Edits to a minibinder against a Chloroflexota response regulator

Target, a response regulator from Chloroflexota (possibly a single domain of it): MDECDATVEQFGGRPVKVVYIEDNANNQRLLCRMLSKRNVEIELYDNAEDGYTAIHENQPDLIFMDVHLKTKTSGLDLVRQLRHDGVDTPIILVTIFNMMADKKRALEAGCNDFLMKPFEMAQLLNLVDQYAAAS

Starting binder, 67 residues: NLRLNLKGVKLDPGGKKIARKIAREIVRTIDAFTERYFWSFSSKDQKKILDIIDDLINILDDVEALQ

A model of the two together, with the target as the first chain:
Amino acid sequence: MDECDATVEQFGGRPVKVVYIEDNANNQRLLCRMLSKRNVEIELYDNAEDGYTAIHENQPDLIFMDVHLKTKTSGLDLVRQLRHDGVDTPIILVTIFNMMADKKRALEAGCNDFLMKPFEMAQLLNLVDQYAAAS
Amino acid sequence: NLRLNLKGVKLDPGGKKIARKIAREIVRTIDAFTERYFWSFSSKDQKKILDIIDDLINILDDVEALQ
Repeated sequence: MDECDATVEQFGGRPVKVVYIEDNANNQRLLCRMLSKRNVEIELYDNAEDGYTAIHENQPDLIFMDVHLKTKTSGLDLVRQLRHDGVDTPIILVTIFNMMADKKRALEAGCNDFLMKPFEMAQLLNLVDQYAAAS
Repeated sequence: NLRLNLKGVKLDPGGKKIARKIAREIVRTIDAFTERYFWSFSSKDQKKILDIIDDLINILDDVEALQ
């Protein structure tokens, strides 16, 4: 079974490989639905450990990372680990940030950009377009 | 020239164009509804909405595939 196929009209490129680390199944399904408007192959992980392993094994083009995973390892801890390992893949932090200090901390950890909940499809798709162009 | 197989809906070219246009507009409306209201619902209701929408999209995909 495909993991949320993106079947939007395609204009000659290979699918953008996306890893989404999110422990809320409803949020996983929502993002997959929105990404169906782009030529995206998405892999879903509900914990930091499996996401970390997948990023190293599968070398995605773009990572969406929820900051509030229910495990002890936060999304930001995972970002720091990936950057320490030399992973340069764009990382978009998906969060409900409401403090400037939280955004500064995320950038210092190595995140490239943010997707604030609640978010609109246009915001998500613009991020894919912006960061997939580097692939 | 062709014998009917009644397992599918048959439309002339104009009817197929209209059906596909309507199906696309329903999908667009569903996407707009989801975008606007998803975050306002409880987790239980979010799941129900997603389940209903998945079912509707599957039905509308069948309409888009009309020959």

The site combines a helical stretch of the target, carrying N26, L30 and the basic R29, R33 and K37, with a mostly loop segment from K117 to M121. The binder meets it with two helices. All structures and binding outcomes here are computed predictions, and none comes from an experiment. Residues below belong to the binder unless identified as the target's.

The first design combines F38Y, Q46M and L50K. In the starting binder, F38 rests against target N26 and L30, Q46 hydrogen-bonds to target N26, and L50 lies against target N26 and R29. The edits yield a binder predicted to grip far less firmly, with no reliable placement on the target. Putting a charge at a packed leucine position may be costly, but the three effects cannot be separated. The starting binder remains the working design, the one on which new edits are made.

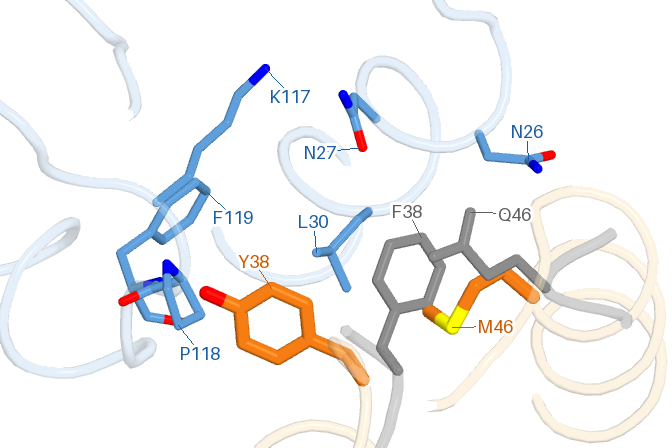
F38Y and Q46M laid onto the earlier pose, with old side chains gray, new ones orange, and target residues including N26, L30 and F119 blue. These views use one predicted model apiece and draw its polar contacts as dashes; a bond that most other predictions lack is treated as absent in the text.

D31N neutralizes a first-helix aspartate that forms salt bridges with target R33 and K37. The model expects binding to fall, and the edit is dropped. Lost charge pairing may contribute in this arrangement, although the variant's position is too uncertain to confirm it.

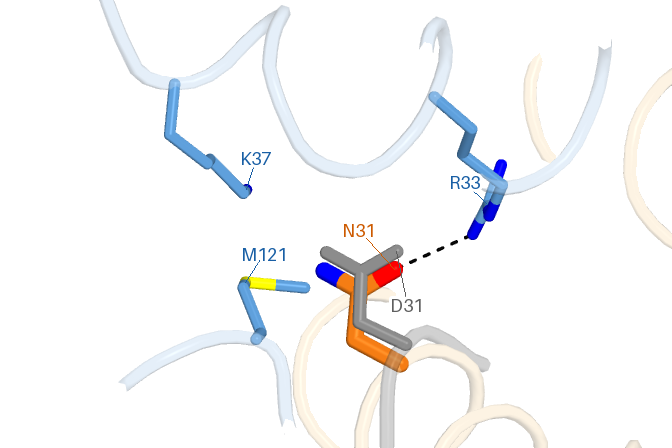
D31N with target R33, K37 and M121.

L50I changes only the branching of the second-helix leucine beside target N26 and R29. The variant is predicted to associate far less readily than the working design and is set aside. No dependable pose emerges. Isoleucine branches next to the backbone, which may suit both the helix and this surface less well.

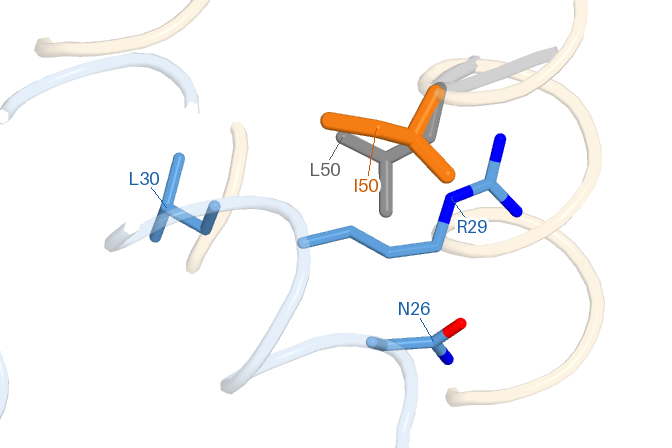
L50I with target N26, R29 and L30.

Y37F, in the first helix, comes with the loop edits F41S and Q67I. None of the old residues touches the target consistently. The resulting binder is predicted to grip far more firmly and becomes the working design. The new residues also lack lasting contacts, but the binder shifts: V27 meets target M121, and D31 leaves target R33 and K37 to lie against target E120, while E35 is no longer close to that like charge. The gain plausibly comes from this repositioning, which cannot be assigned to any one edit.

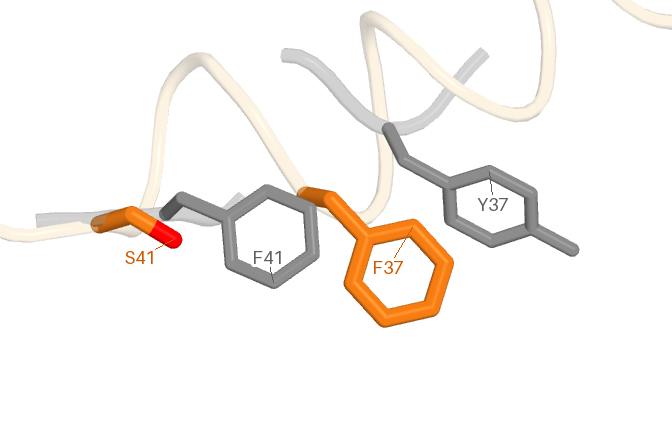
Y37F and F41S, with no target residue near enough to draw.

R36L replaces a first-helix arginine that has no regular partner on the target. The model expects binding to rise, and the edit joins the working design. L36 makes no stable contact either, but its neighbors adjust. T34 moves from target L30 to target M34, E35 reaches target P118, F37 takes over from F38 against target N26, and V27 leaves target M121. The effect seems indirect, perhaps a change in how the helix sits.

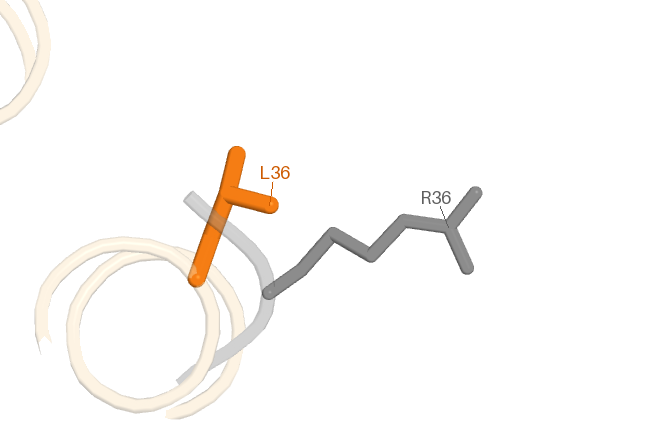
R36L, with no target residue near enough to draw.

D31N is next tried in the shifted pose, where D31 lies against the like-charged target E120 and hydrogen-bonds to the backbone of target M121. The variant is predicted to associate less readily and is not kept. N31 retains the packing and hydrogen bond while removing the apparent repulsion, so the contacts do not explain the loss. Aspartate is preferred over asparagine in both poses.

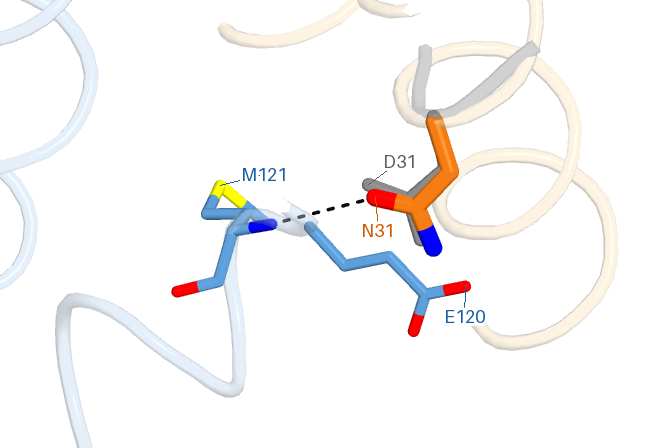
D31N with target E120 and M121.

D54R reverses the charge of a second-helix residue that lies against target R33 and forms a salt bridge with it. The modelled grip is far weaker, and the edit is discarded. The binder has no trustworthy placement, probably because an attraction has become a repulsion in a basic part of the site.

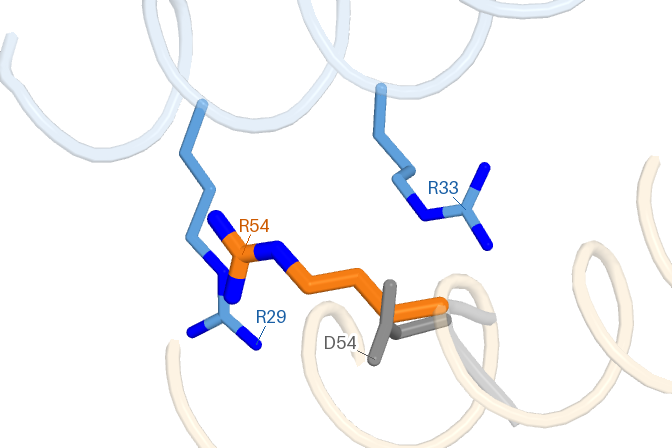
D54R laid onto the earlier pose, with target R29 and R33.

D31Y, D51W and E64Y exchange three acids for aromatics. D31 adjoins target E120 and M121, while D51 and E64 form salt bridges with target R29 and K37, respectively. The model expects binding to fall steeply, so the working design stands. No clear pose is found. Lost charge pairs and added bulk are both plausible causes.

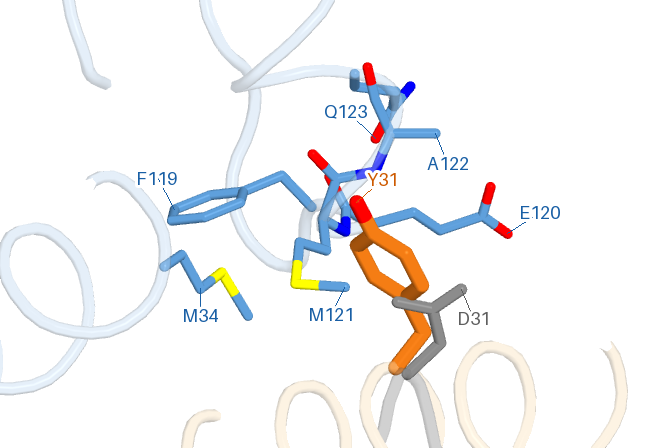
D31Y laid onto the earlier pose, with target residues including M34, E120 and M121.

The next design carries L6F, E35R and N58D. L6 is a loop residue without a consistent target contact, E35 touches target P118, and N58 hydrogen-bonds to target R33. Predicted association is weaker, and the edits are dropped. R35 and D58 do form salt bridges, with target E120 and R33 respectively, but F37 loses target N26 and L30, and F38 trades target K117 for target N26. The disturbed aromatic packing may outweigh the new charge pairs.

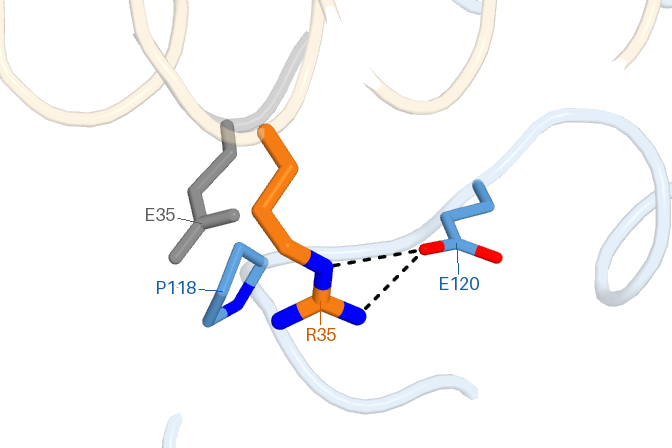
E35R with target P118 and E120.

T34V swaps a hydroxyl for a methyl group on the first-helix residue touching target M34. This yields a binder predicted to hold the target less firmly than the working design, which is retained. V34 contacts target L30 instead. Although V27 and W39 gain contacts, F37 again loses target N26 and L30, and F38 loses target K117. Threonine may help seat the helix so that both rings engage well.

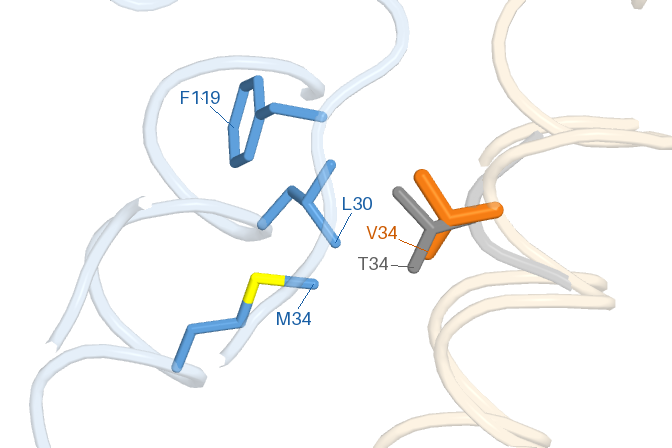
T34V with target L30, M34 and F119.

R28K alters a first-helix residue with no persistent target contact. The model expects binding to hold about level, and the working design keeps R28. K28 likewise finds no partner, consistent with a mild, charge-preserving change outside the interface.

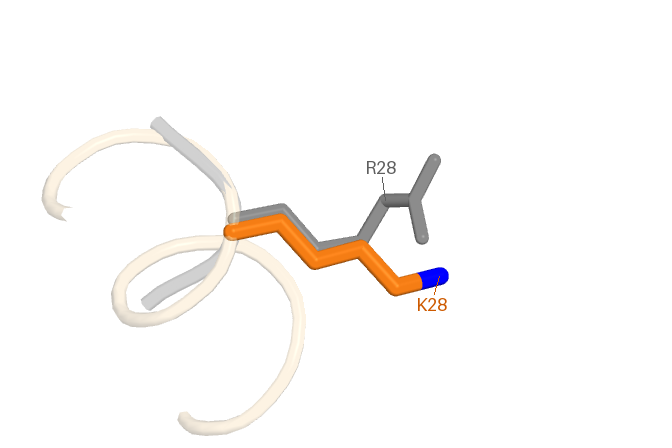
R28K, with no target residue near enough to draw.

D31N, T34V and N58D are then combined. D31 touches target E120 and M121, T34 touches target M34, and N58 hydrogen-bonds to target R33. The variant is predicted to associate far less readily and is set aside. N31 keeps its partners, V34 spans target L30 and M34, and D58 forms a salt bridge with target R33. However, F37 leaves target N26 and L30, and E35 leaves target P118. The separate costs of D31N and T34V may be accumulating.

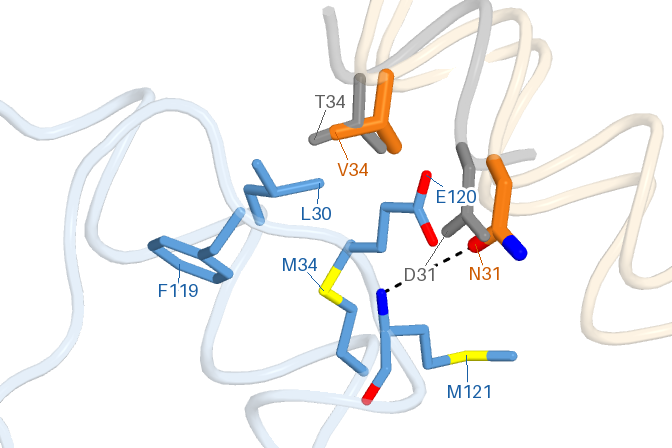
D31N and T34V with target residues including L30, M34, E120 and M121.

Another design joins T34V to F38W and N58W. F38 nestles among target L30, K117, P118 and F119, while T34 and N58 meet target M34 and R33, respectively. The computed grip is far weaker, and none of the edits is kept. W38 retains those partners and adds target N27, and V34 adds target L30, but W58 loses the hydrogen bond and I57 separates from target M34. The larger rings may unsettle the fit, though neither is tested alone.

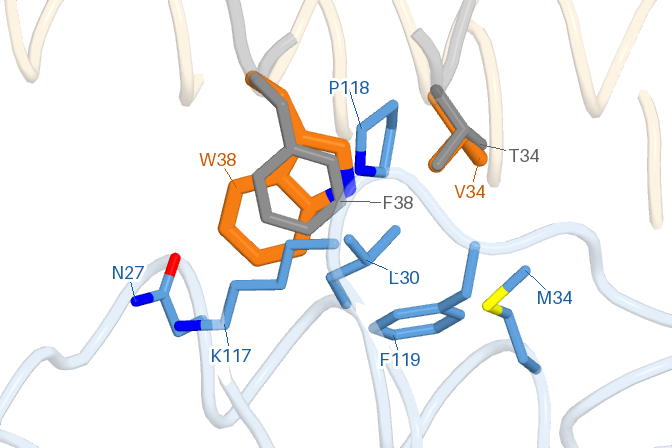
F38W and T34V with target residues including N27, L30, M34 and P118.

L50Q, D54E and D61Q all lie in the second helix. L50 now covers target N26, R29 and L30, while D54 and D61 pair with target R33 and K37, respectively. The model expects binding to drop sharply, leaving the working design unchanged. The complex is too uncertain to read. Weaker nonpolar packing, a longer acid and a lost charge could each contribute.

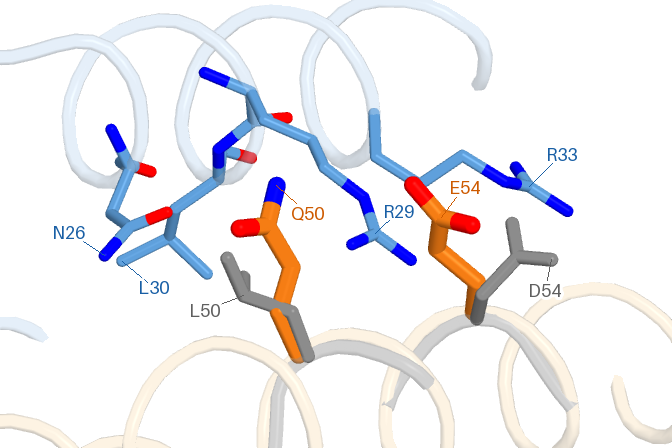
L50Q and D54E laid onto the earlier pose, with target N26, R29, L30 and R33.

L50I returns alongside L60A and E64R. L50 contacts target N26, R29 and L30, L60 only grazes target K37 and M121, and E64 pairs with target K37. The variant is predicted to associate far less readily and is dropped. I50 no longer reaches target L30, A60 and R64 have no lasting contacts, and I57 loses target M34. This agrees with the earlier result for L50I alone, and the smaller side chain and reversed charge may add to the cost.

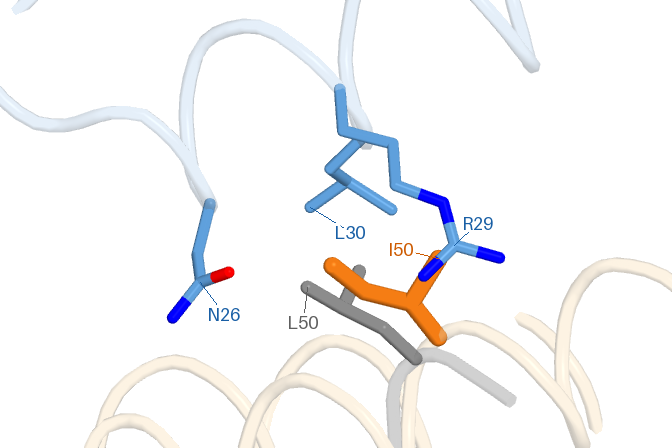
L50I with target N26, R29 and L30.

F37I, K47E and D61Y span both helices. F37 lies across target N26, N27 and L30, K47 brushes target N26 and R29, and D61 forms a salt bridge with target K37. The edits yield a binder expected to grip far less firmly, and they are not adopted. I37 loses regular contact, E47 stays marginal, and Y61 touches target K37 without a charge pair. F38 also loses target L30 and F119. Reduced aromatic packing and the missing salt bridge are likely contributors.

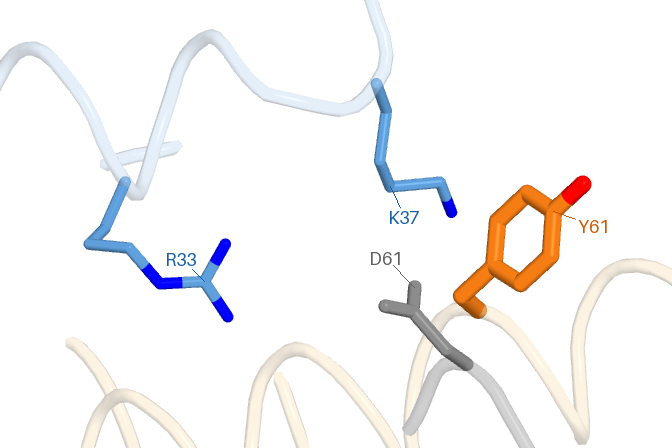
D61Y with target R33 and K37.

D31Y, F38Y and I57F enlarge three interface residues. D31 meets target E120 and M121, F38 sits between target L30 and the target's K117 to F119 loop, and I57 rests on target R33 and M34. The model expects binding to fall greatly, so the working design stays. The binder cannot be placed with confidence. Crowding is a possible cause, but no single edit can be blamed.

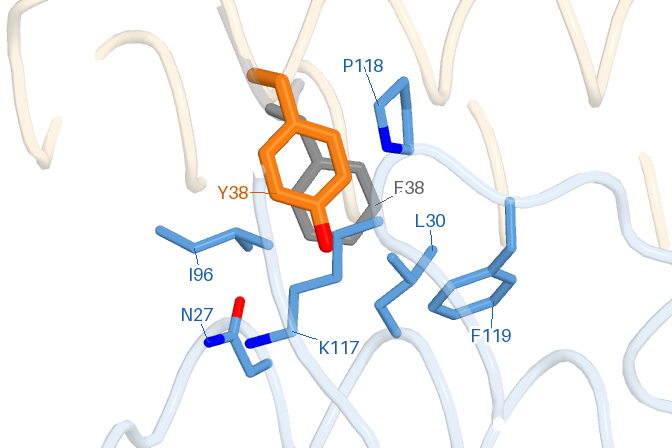
F38Y laid onto the earlier pose, with target residues including L30, I96, K117 and F119.

The best design overall carries R36L, Y37F, F41S and Q67I. It is predicted to bind far better than the starting binder, and its interface is modelled with confidence.

Final binder: NLRLNLKGVKLDPGGKKIARKIAREIVRTIDAFTELFFWSSSSKDQKKILDIIDDLINILDDVEALI

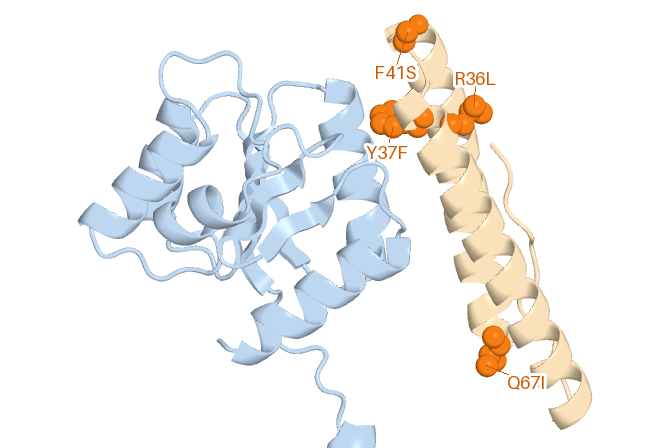
The final complex, with the target pale blue, the binder pale orange, and side chains that differ from the start as orange spheres.

Against this target, the predictions favor a nonpolar center with acids alongside. Phenylalanines at binder positions 37 and 38 cover target L30 and reach target N26 and N27 and the target's K117 to F119 loop. L50, I53 and I57 continue the packing along the target helix, with leucine strongly preferred to isoleucine at 50. D51 pairs with target R29, D54 with target R33, and D61 and E64 with target K37. Of these acids, only D54 is tested alone. S43 and Q46 hydrogen-bond to target N26, and N58 to target R33. Single edits also favor aspartate over asparagine at 31, threonine over valine at 34, and leucine over arginine at 36, even though that position makes no steady contact.

The predictions disfavor a positive charge facing target R33, combinations that remove the acids or enlarge packed side chains, and changes that draw F37 away from the target, even when they add contacts elsewhere.